The surface that this nanobody covered on the SUKH-3 immunity protein, part of a toxin-antitoxin system from Pseudonocardiaceae, was built from an N-terminal helix, several neighboring strands and a glycine-rich loop. The helix and strands offered nonpolar side chains interspersed with charged ones, while the loop offered a glutamate and accessible backbone groups.

The target sequence: MSTEAIALDRLAVLREAGWQFLPVIDEGGELTELRGVRAWPTGHADALLVRDATDAAGLRCDANGGVVWQREGGLPEVIDGLLTLPPPDAPGAPRLVRGRAPNGLWVP

The starting nanobody (VHH), 119 residues long: EVQLVESGGGLVQPGGSLRLSCAASGFRSILIYLSWVRQAPGKGLEWVATIMVALLTTDYVDSVKGRFTISRDNAKKSLYLQMNSLRAEDTAVYYCAKVGLEYGPFDSRGQGTLVTVSS

A model of the two together, with the target as the first chain:
């Protein structure tokens, strides 16, 4: 069971959870990033940035672009964090703004 | 280093099926496209199909849509091409390759496997 196989399995779980994905390709045709997003009716968005199996970041932002949750590290750990987040309006959901989401990167 | 090894070619009658395999290892990232390309006798390389490993999304040249299926077994690091309803024009050496949008045989590819579709 390789690190890559675990990471790819976690991506499959995330795809089944209704996330939408955008591959990012450089001018030489190389796939350099995978970006993912899941929007909520509250105006919150969850976002994922993948550079490889060991280099990923996830966040949740509120409707105003404030970051209420984030995690960086290996892809399985980041995805597990995203999958355990409650819906934004549910008990226990993180609500304290800790920063600002990157402009234009994750959510329109 | 990247290693790509094709297998599964052979002689088959029109209408028949073959499954090609590619052992594909040594990539530094899960963010890759893997492709099958083919070269018919006396012809240039033709792109056949591509899979994005991370999402398992696929694309095909029009002439094989509905007949060929590209797939990936992530645990085995194997790439496959299931070829059904084979036709004489499918006769070619088939290569698996890591390719970018600017396609080129020198990026990475295997030695190839010959598929002959003949009565």
């Amino acid at each position: 069971m390789s690190t890559e196989a675990i990471a790819l399995d976690r991506l499959a779980v995330l795809r089944e959870a209704g996330w939408q994905f955008l591959p990012v390709i450089d001018e030489g045709g190389e796939l350099t990033e995978l970006r993912g997003v899941r929007a909520w009716p509250t105006g919150h968005a969850d976002a994922l940035l993948v550079r490889d199996a060991t280099d990923a970041a996830g966040l949740r932002c509120d409707a105003n672009g404030g970051v209420v949750w984030q995690r960086e590290g290996g892809l399985p750990e980041v995805i597990d964090g995203l999958l355990t987040l409650p819906p934004p309006d549910a008990p226990g959901a993180p609500r304290l703004v800790r920063g600002r989401a990157p402009n234009g990167l994750w959510v329109p | 280093e990247v290693q790509l090894v094709e297998s599964g070619g052979g002689l088959v009658q029109p209408g028949g099926s073959l499954r090609l395999s590619c052992a594909a290892s040594g990539f530094r990232s899960i963010l890759i496209y893997l492709s099958w390309v083919r070269q018919a006798p006396g012809k240039g390389l033709e792109w056949v199909a591509t899979i994005m490993v991370a999402l398992l999304t696929t694309d095909y040249v029009d002439s094989v849509k509905g007949r060929f299926t590209i797939s990936r077994d992530n645990a085995k690091k194997s790439l496959y091409l299931q070829m059904n309803s084979l036709r004489a024009e499918d006769t070619a050496v088939y290569y698996c390759a890591k390719v970018g949008l600017e396609y080129g045989p020198f990026d990475s590819r295997g030695q190839g496997t010959l598929v002959t579709v003949s009565s």

Every structure and effect described here came from computational prediction, and none was measured. Residues are numbered sequentially along each chain, without an antibody numbering scheme.

In the starting model, the binder's I30, V53 and framework residue N74 gathered around L8 of the target helix. Binder L31, Y33, M52 and L55 lay against the strands, and in CDR3, K98 and L101 reached the target loop. Each design made one substitution in the parent sequence, meaning the best sequence up to that point.

Taken on its own, L55Y in CDR2 appeared to disfavor predicted binding. The leucine had rested against R15, F21 and L34 of the target, where the helix met the strands. With tyrosine, the binder could not be placed reliably, so no new contacts could be read. The larger, rigid ring may have fitted this patch poorly, and leucine was retained.

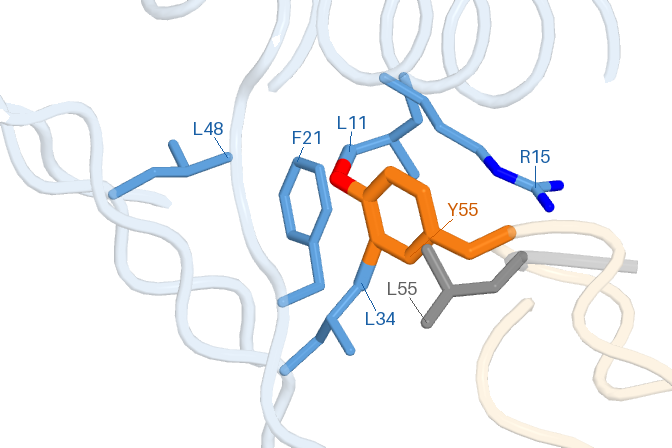
L55Y near target L11, R15, F21, L34 and L48, with the old side chain in gray, the new one in orange and target residues in blue. Here and below, any dashes link polar atoms that lie close in one sampled model; the text goes by what most predictions agree on, which may be fewer bonds.

Once the binder acquired G100R in CDR3, the complex was predicted to be more stable. Glycine had only grazed target G28 and G29, whereas arginine formed a salt bridge with target E30 and a hydrogen bond to the backbone of G28. A long, positively charged hydrogen-bond donor is a natural partner for an acidic loop, which plausibly explained the gain. Although binder L31 lost its contact with target V50, this design became the parent sequence.

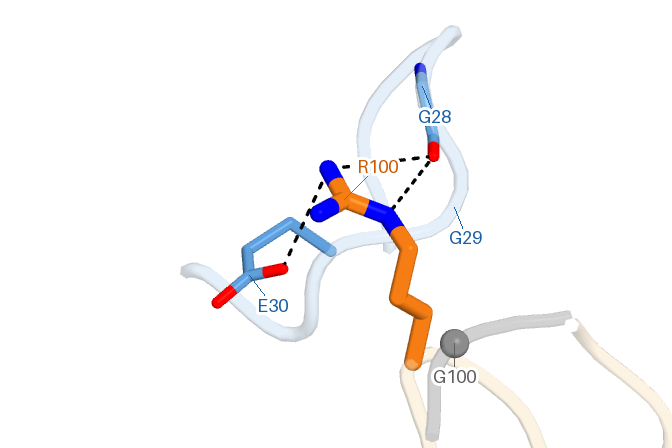
G100R beside target G28, G29 and E30.

The L31W design, altered in CDR1, looked like a large step backward in the prediction. The binder's leucine had been seated among target L31, E33 and R51, and the tryptophan version gave no dependable arrangement of the complex. Charged residues such as glutamate and arginine have hydrocarbon stems on which a leucine can lie, and an indole may have been too bulky for that space. The substitution was dropped.

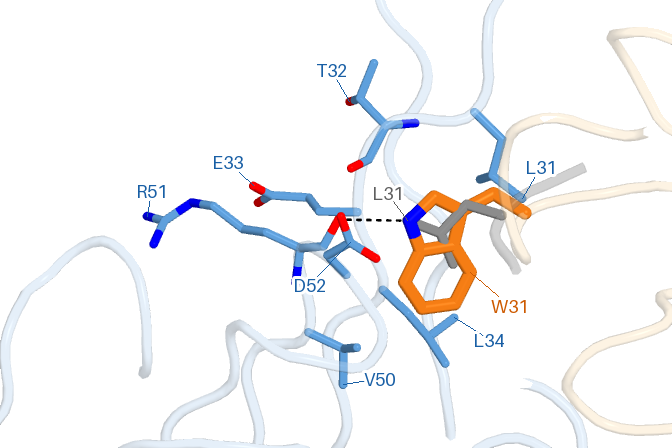
Binder L31W with target L31, T32, E33, L34, V50, R51 and D52.

Introduced into CDR3, L101N was an improvement for modelled binding and was carried forward. Leucine had touched target I25 and G29, while asparagine kept only G29. In CDR2, a backbone hydrogen bond to target R15 passed from binder L55 to A54. A small polar side chain may have suited the edge of the loop better, but the contacts alone did not account for the gain.

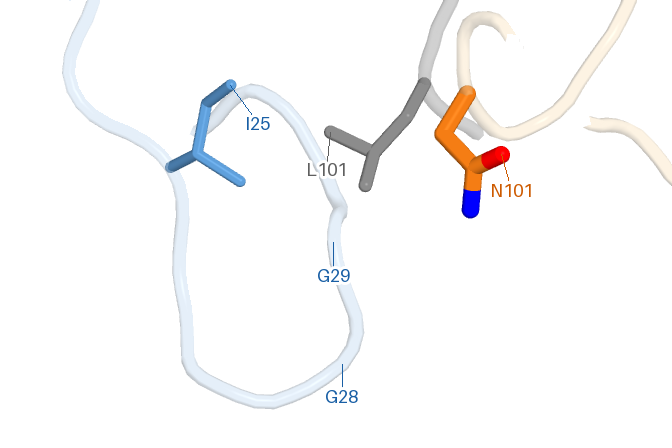
L101N beside target I25, G28 and G29.

The computed binding call for Y33F in CDR1 was essentially no change. Tyrosine lay against target L31 in the parent sequence, and phenylalanine kept that contact while also reaching target I25. The ring therefore seemed sufficient for packing, with little contribution from the hydroxyl. Tyrosine stayed.

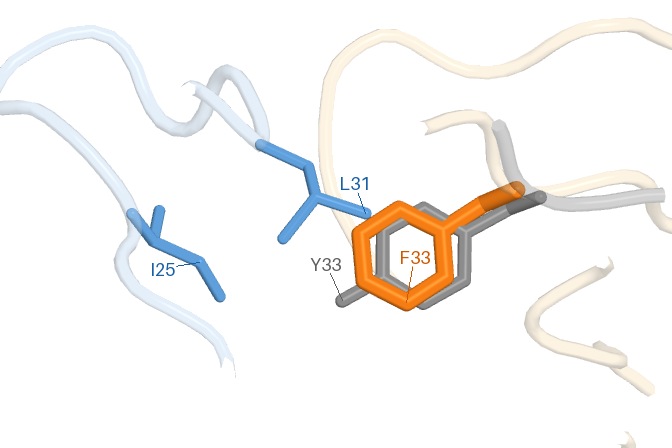
Y33F next to target I25 and L31.

For L31P in the binder, the predicted verdict was strongly unfavorable. Leucine's contacts with target L31, E33 and R51 gave way to a complex too uncertain to interpret. Proline has a shorter reach, lacks a backbone amide hydrogen and restricts the chain, so it may have disturbed both the packing and the shape of CDR1. Together with the tryptophan result, this suggested a position with demanding steric requirements, and leucine was kept.

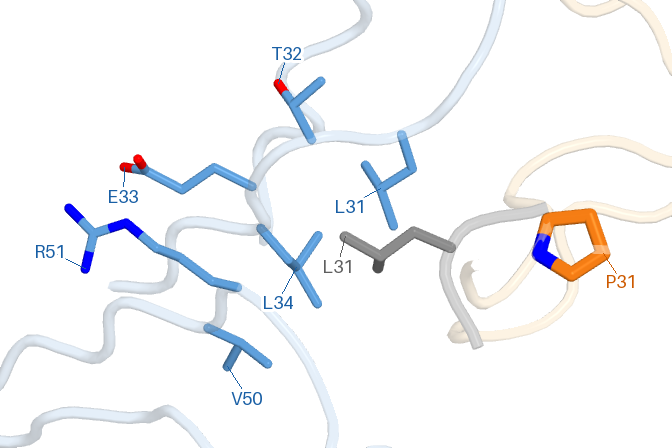
Binder L31P with target L31, T32, E33, L34, V50 and R51.

Tried again as a single substitution, now in a parent sequence carrying R100 and N101, L55Y still appeared to weaken predicted binding and was set aside. This time the contacts could be read. Leucine had touched target F21 and L34, whereas tyrosine leaned on F21 and R15 and left L34. The backbone hydrogen bond to target R15 also moved from binder A54 to position 55. The aromatic ring apparently could not bridge the two hydrophobic strand residues as leucine did.

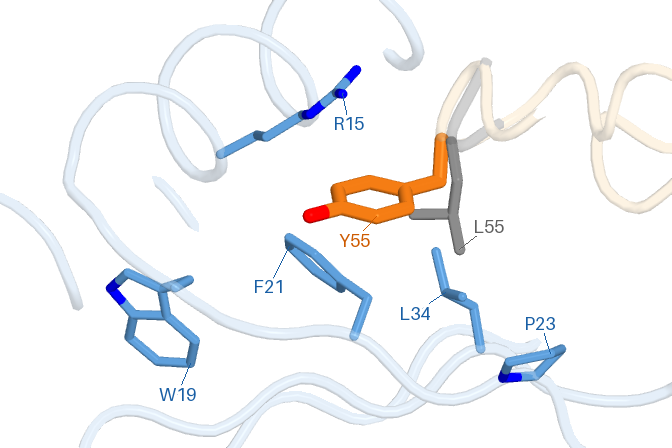
L55Y among target R15, W19, F21, P23 and L34.

With R100Q in the binder, the complex was expected to be about as stable as before. In this parent sequence, arginine's contact was its salt bridge to target E30, and glutamine exchanged that for a hydrogen bond to the backbone of target G28. One polar interaction seemed able to stand in for another, implying that a positive charge was not essential here. Arginine remained in place.

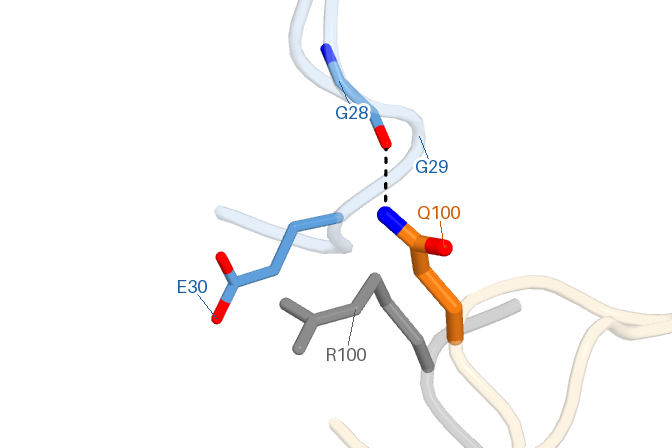
R100Q beside target G28, G29 and E30.

The L55E design looked like a step backward for computed binding. Glutamate still touched target F21 and took over the backbone hydrogen bond to R15 from binder A54, but it lost leucine's contact with target L34. Binder M52 also came away from target P23. Although R15 was close by, no salt bridge appeared, so the substitution probably brought an uncompensated charge to a largely nonpolar patch. It was not kept.

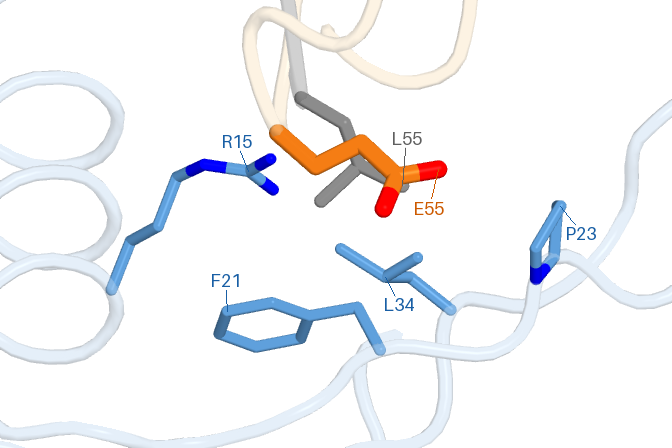
L55E among target R15, F21, P23 and L34.

Placed in the same parent sequence, N101S was a neutral change for predicted binding. Serine lay against target G29 just as asparagine had, and binder L55 picked up a contact with target R15. Either small polar residue seemed acceptable beside the loop, and asparagine was retained.

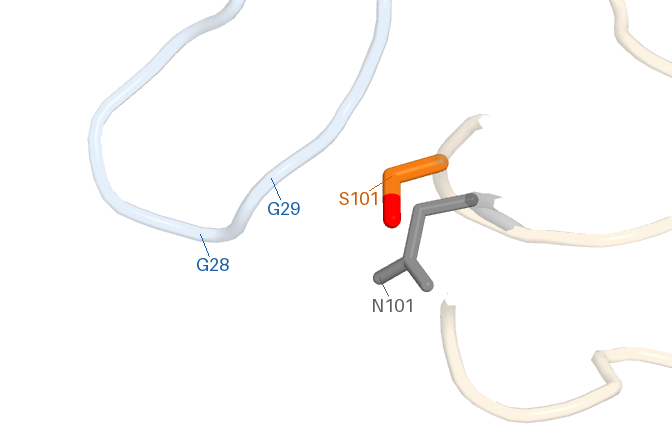
N101S beside target G28 and G29.

The modelled binding call for L55G was a loss. Removing the side chain removed the packing against target F21 and L34, leaving only a backbone hydrogen bond to R15. Binder M52 gained a contact with target L34, but this evidently did not compensate. Lost hydrophobic contact and a more flexible CDR2 were both plausible causes, and the parent sequence stood.

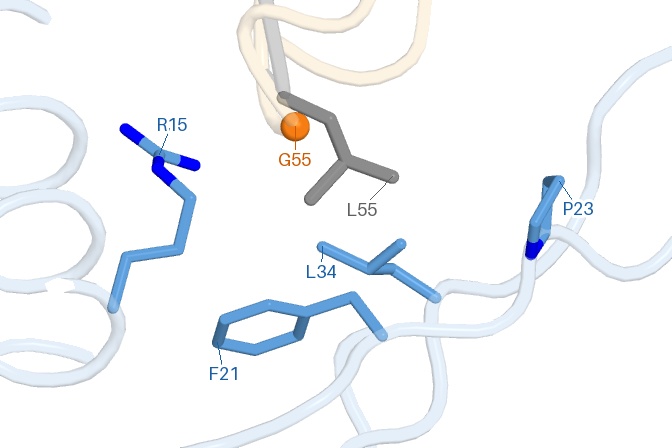
L55G among target R15, F21, P23 and L34.

For A54P in CDR2, the predicted verdict was favorable. Proline preserved alanine's backbone hydrogen bond to target R15, an interaction open to it because its carbonyl remains an acceptor, and added packing against target L31. Its ring may also have steadied CDR2 in a conformation suited to the target. The substitution entered the parent sequence.

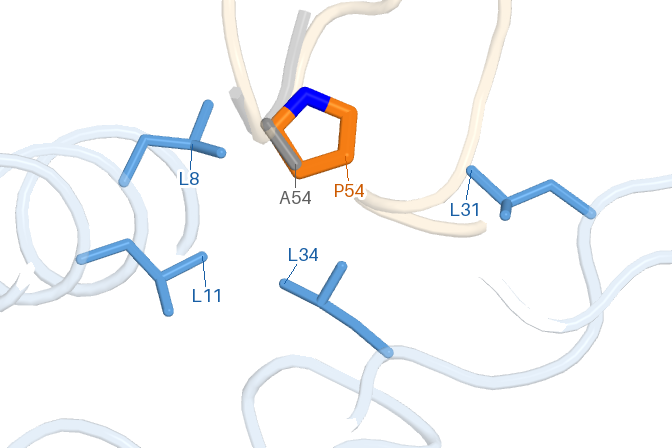
A54P near target L8, L11, L31 and L34.

By itself, L55I appeared to disfavor binding in the model. Isoleucine touched target F21 and L34, as leucine had, and made a backbone hydrogen bond to R15. Elsewhere, contacts were exchanged: binder Y33 replaced P54 against target L31, and binder R100 replaced N101 against target G29. These changes offered no clear explanation, although branching closer to the backbone may have altered the fit of CDR2. Leucine was again retained.

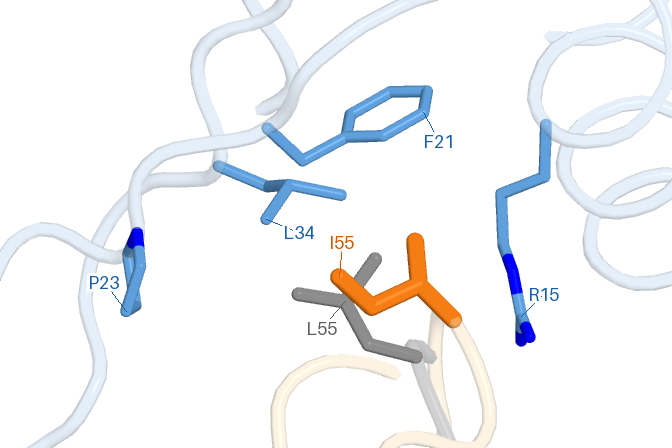
L55I among target R15, F21, P23 and L34.

When the binder acquired V99S in CDR3, the complex was predicted to become more stable. Neither valine nor serine made a persistent contact with the target, but other residues gained interactions. Binder R100 formed a backbone-to-backbone hydrogen bond with target L31, N101 bonded to the backbone of target G29, and Y33 regained its packing on target L31. The benefit was therefore probably indirect, with serine allowing CDR3 to settle more closely along the target loop. This design became the parent sequence.

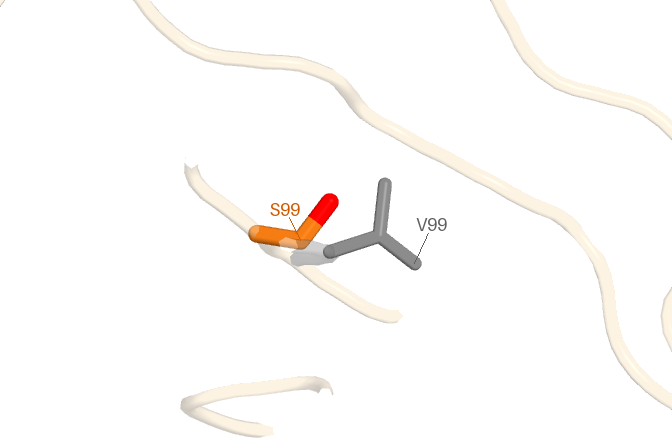
V99S, with no target residue close enough to be drawn.

The I32V design, altered in CDR1, looked much like its parent in predicted binding. Both isoleucine and valine only brushed target L31, so shortening the side chain by one carbon changed little at the interface. Isoleucine was kept.

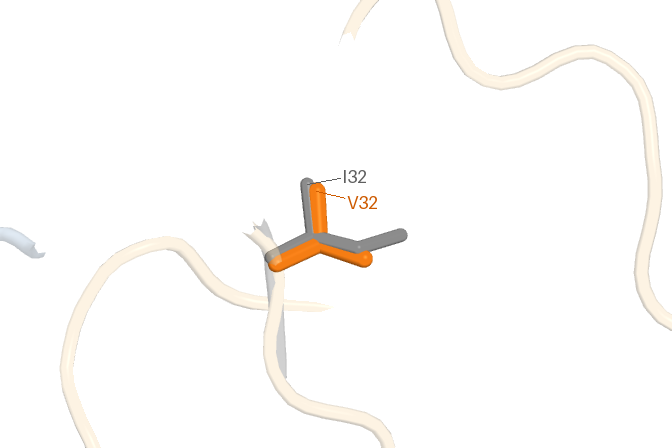
I32V, with no target residue near enough to appear.

Introduced into CDR1, R28N was neutral for computed binding. Arginine had made only glancing contact with target D52, and asparagine was similarly peripheral to target E4 and D52. The arginine had formed no steady salt bridge, which probably explained why its charge could be spared. The parent sequence was left unchanged.

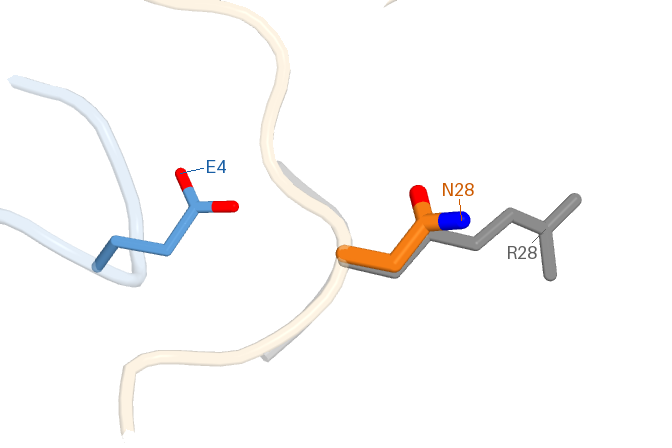
R28N near target E4.

The best design overall carried G100R, L101N, A54P and V99S. It ranked far above the starting nanobody in predicted binding, and its interface was modelled with confidence.

Its sequence: EVQLVESGGGLVQPGGSLRLSCAASGFRSILIYLSWVRQAPGKGLEWVATIMVPLLTTDYVDSVKGRFTISRDNAKKSLYLQMNSLRAEDTAVYYCAKSRNEYGPFDSRGQGTLVTVSS

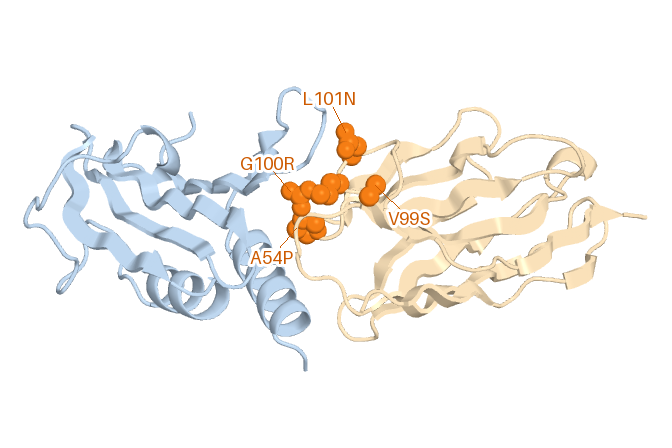
The whole final complex, with the target in pale blue, the binder in pale orange and the side chains that differ from the start as orange spheres.

On the helix and strands of this target, the predictions favored closely fitted nonpolar side chains. The clearest requirements were leucine at binder position 31, which in the best design lay against target residues 31 to 34 and R51, and leucine at position 55, spanning target F21 and L34. Proline was preferred to alanine at position 54, where it held a backbone hydrogen bond to target R15 and finally packed against L34. Either tyrosine or phenylalanine served at position 33. Binder I30, V53 and N74 around target L8, and M52 against target P23 and L31, completed this face, although their preferences were not tested.

At the glycine-rich loop, the predictions favored a polar CDR3 able to engage target E30 and the nearby backbone: arginine or glutamine at binder position 100, asparagine or serine at 101, and serine at 99 in an apparently supporting role. The substitutions tried at peripheral positions 28 and 32 made little difference. The choices to avoid, by these predictions, were tyrosine, glutamate, glycine or even isoleucine at binder position 55 and, above all, tryptophan or proline at binder position 31.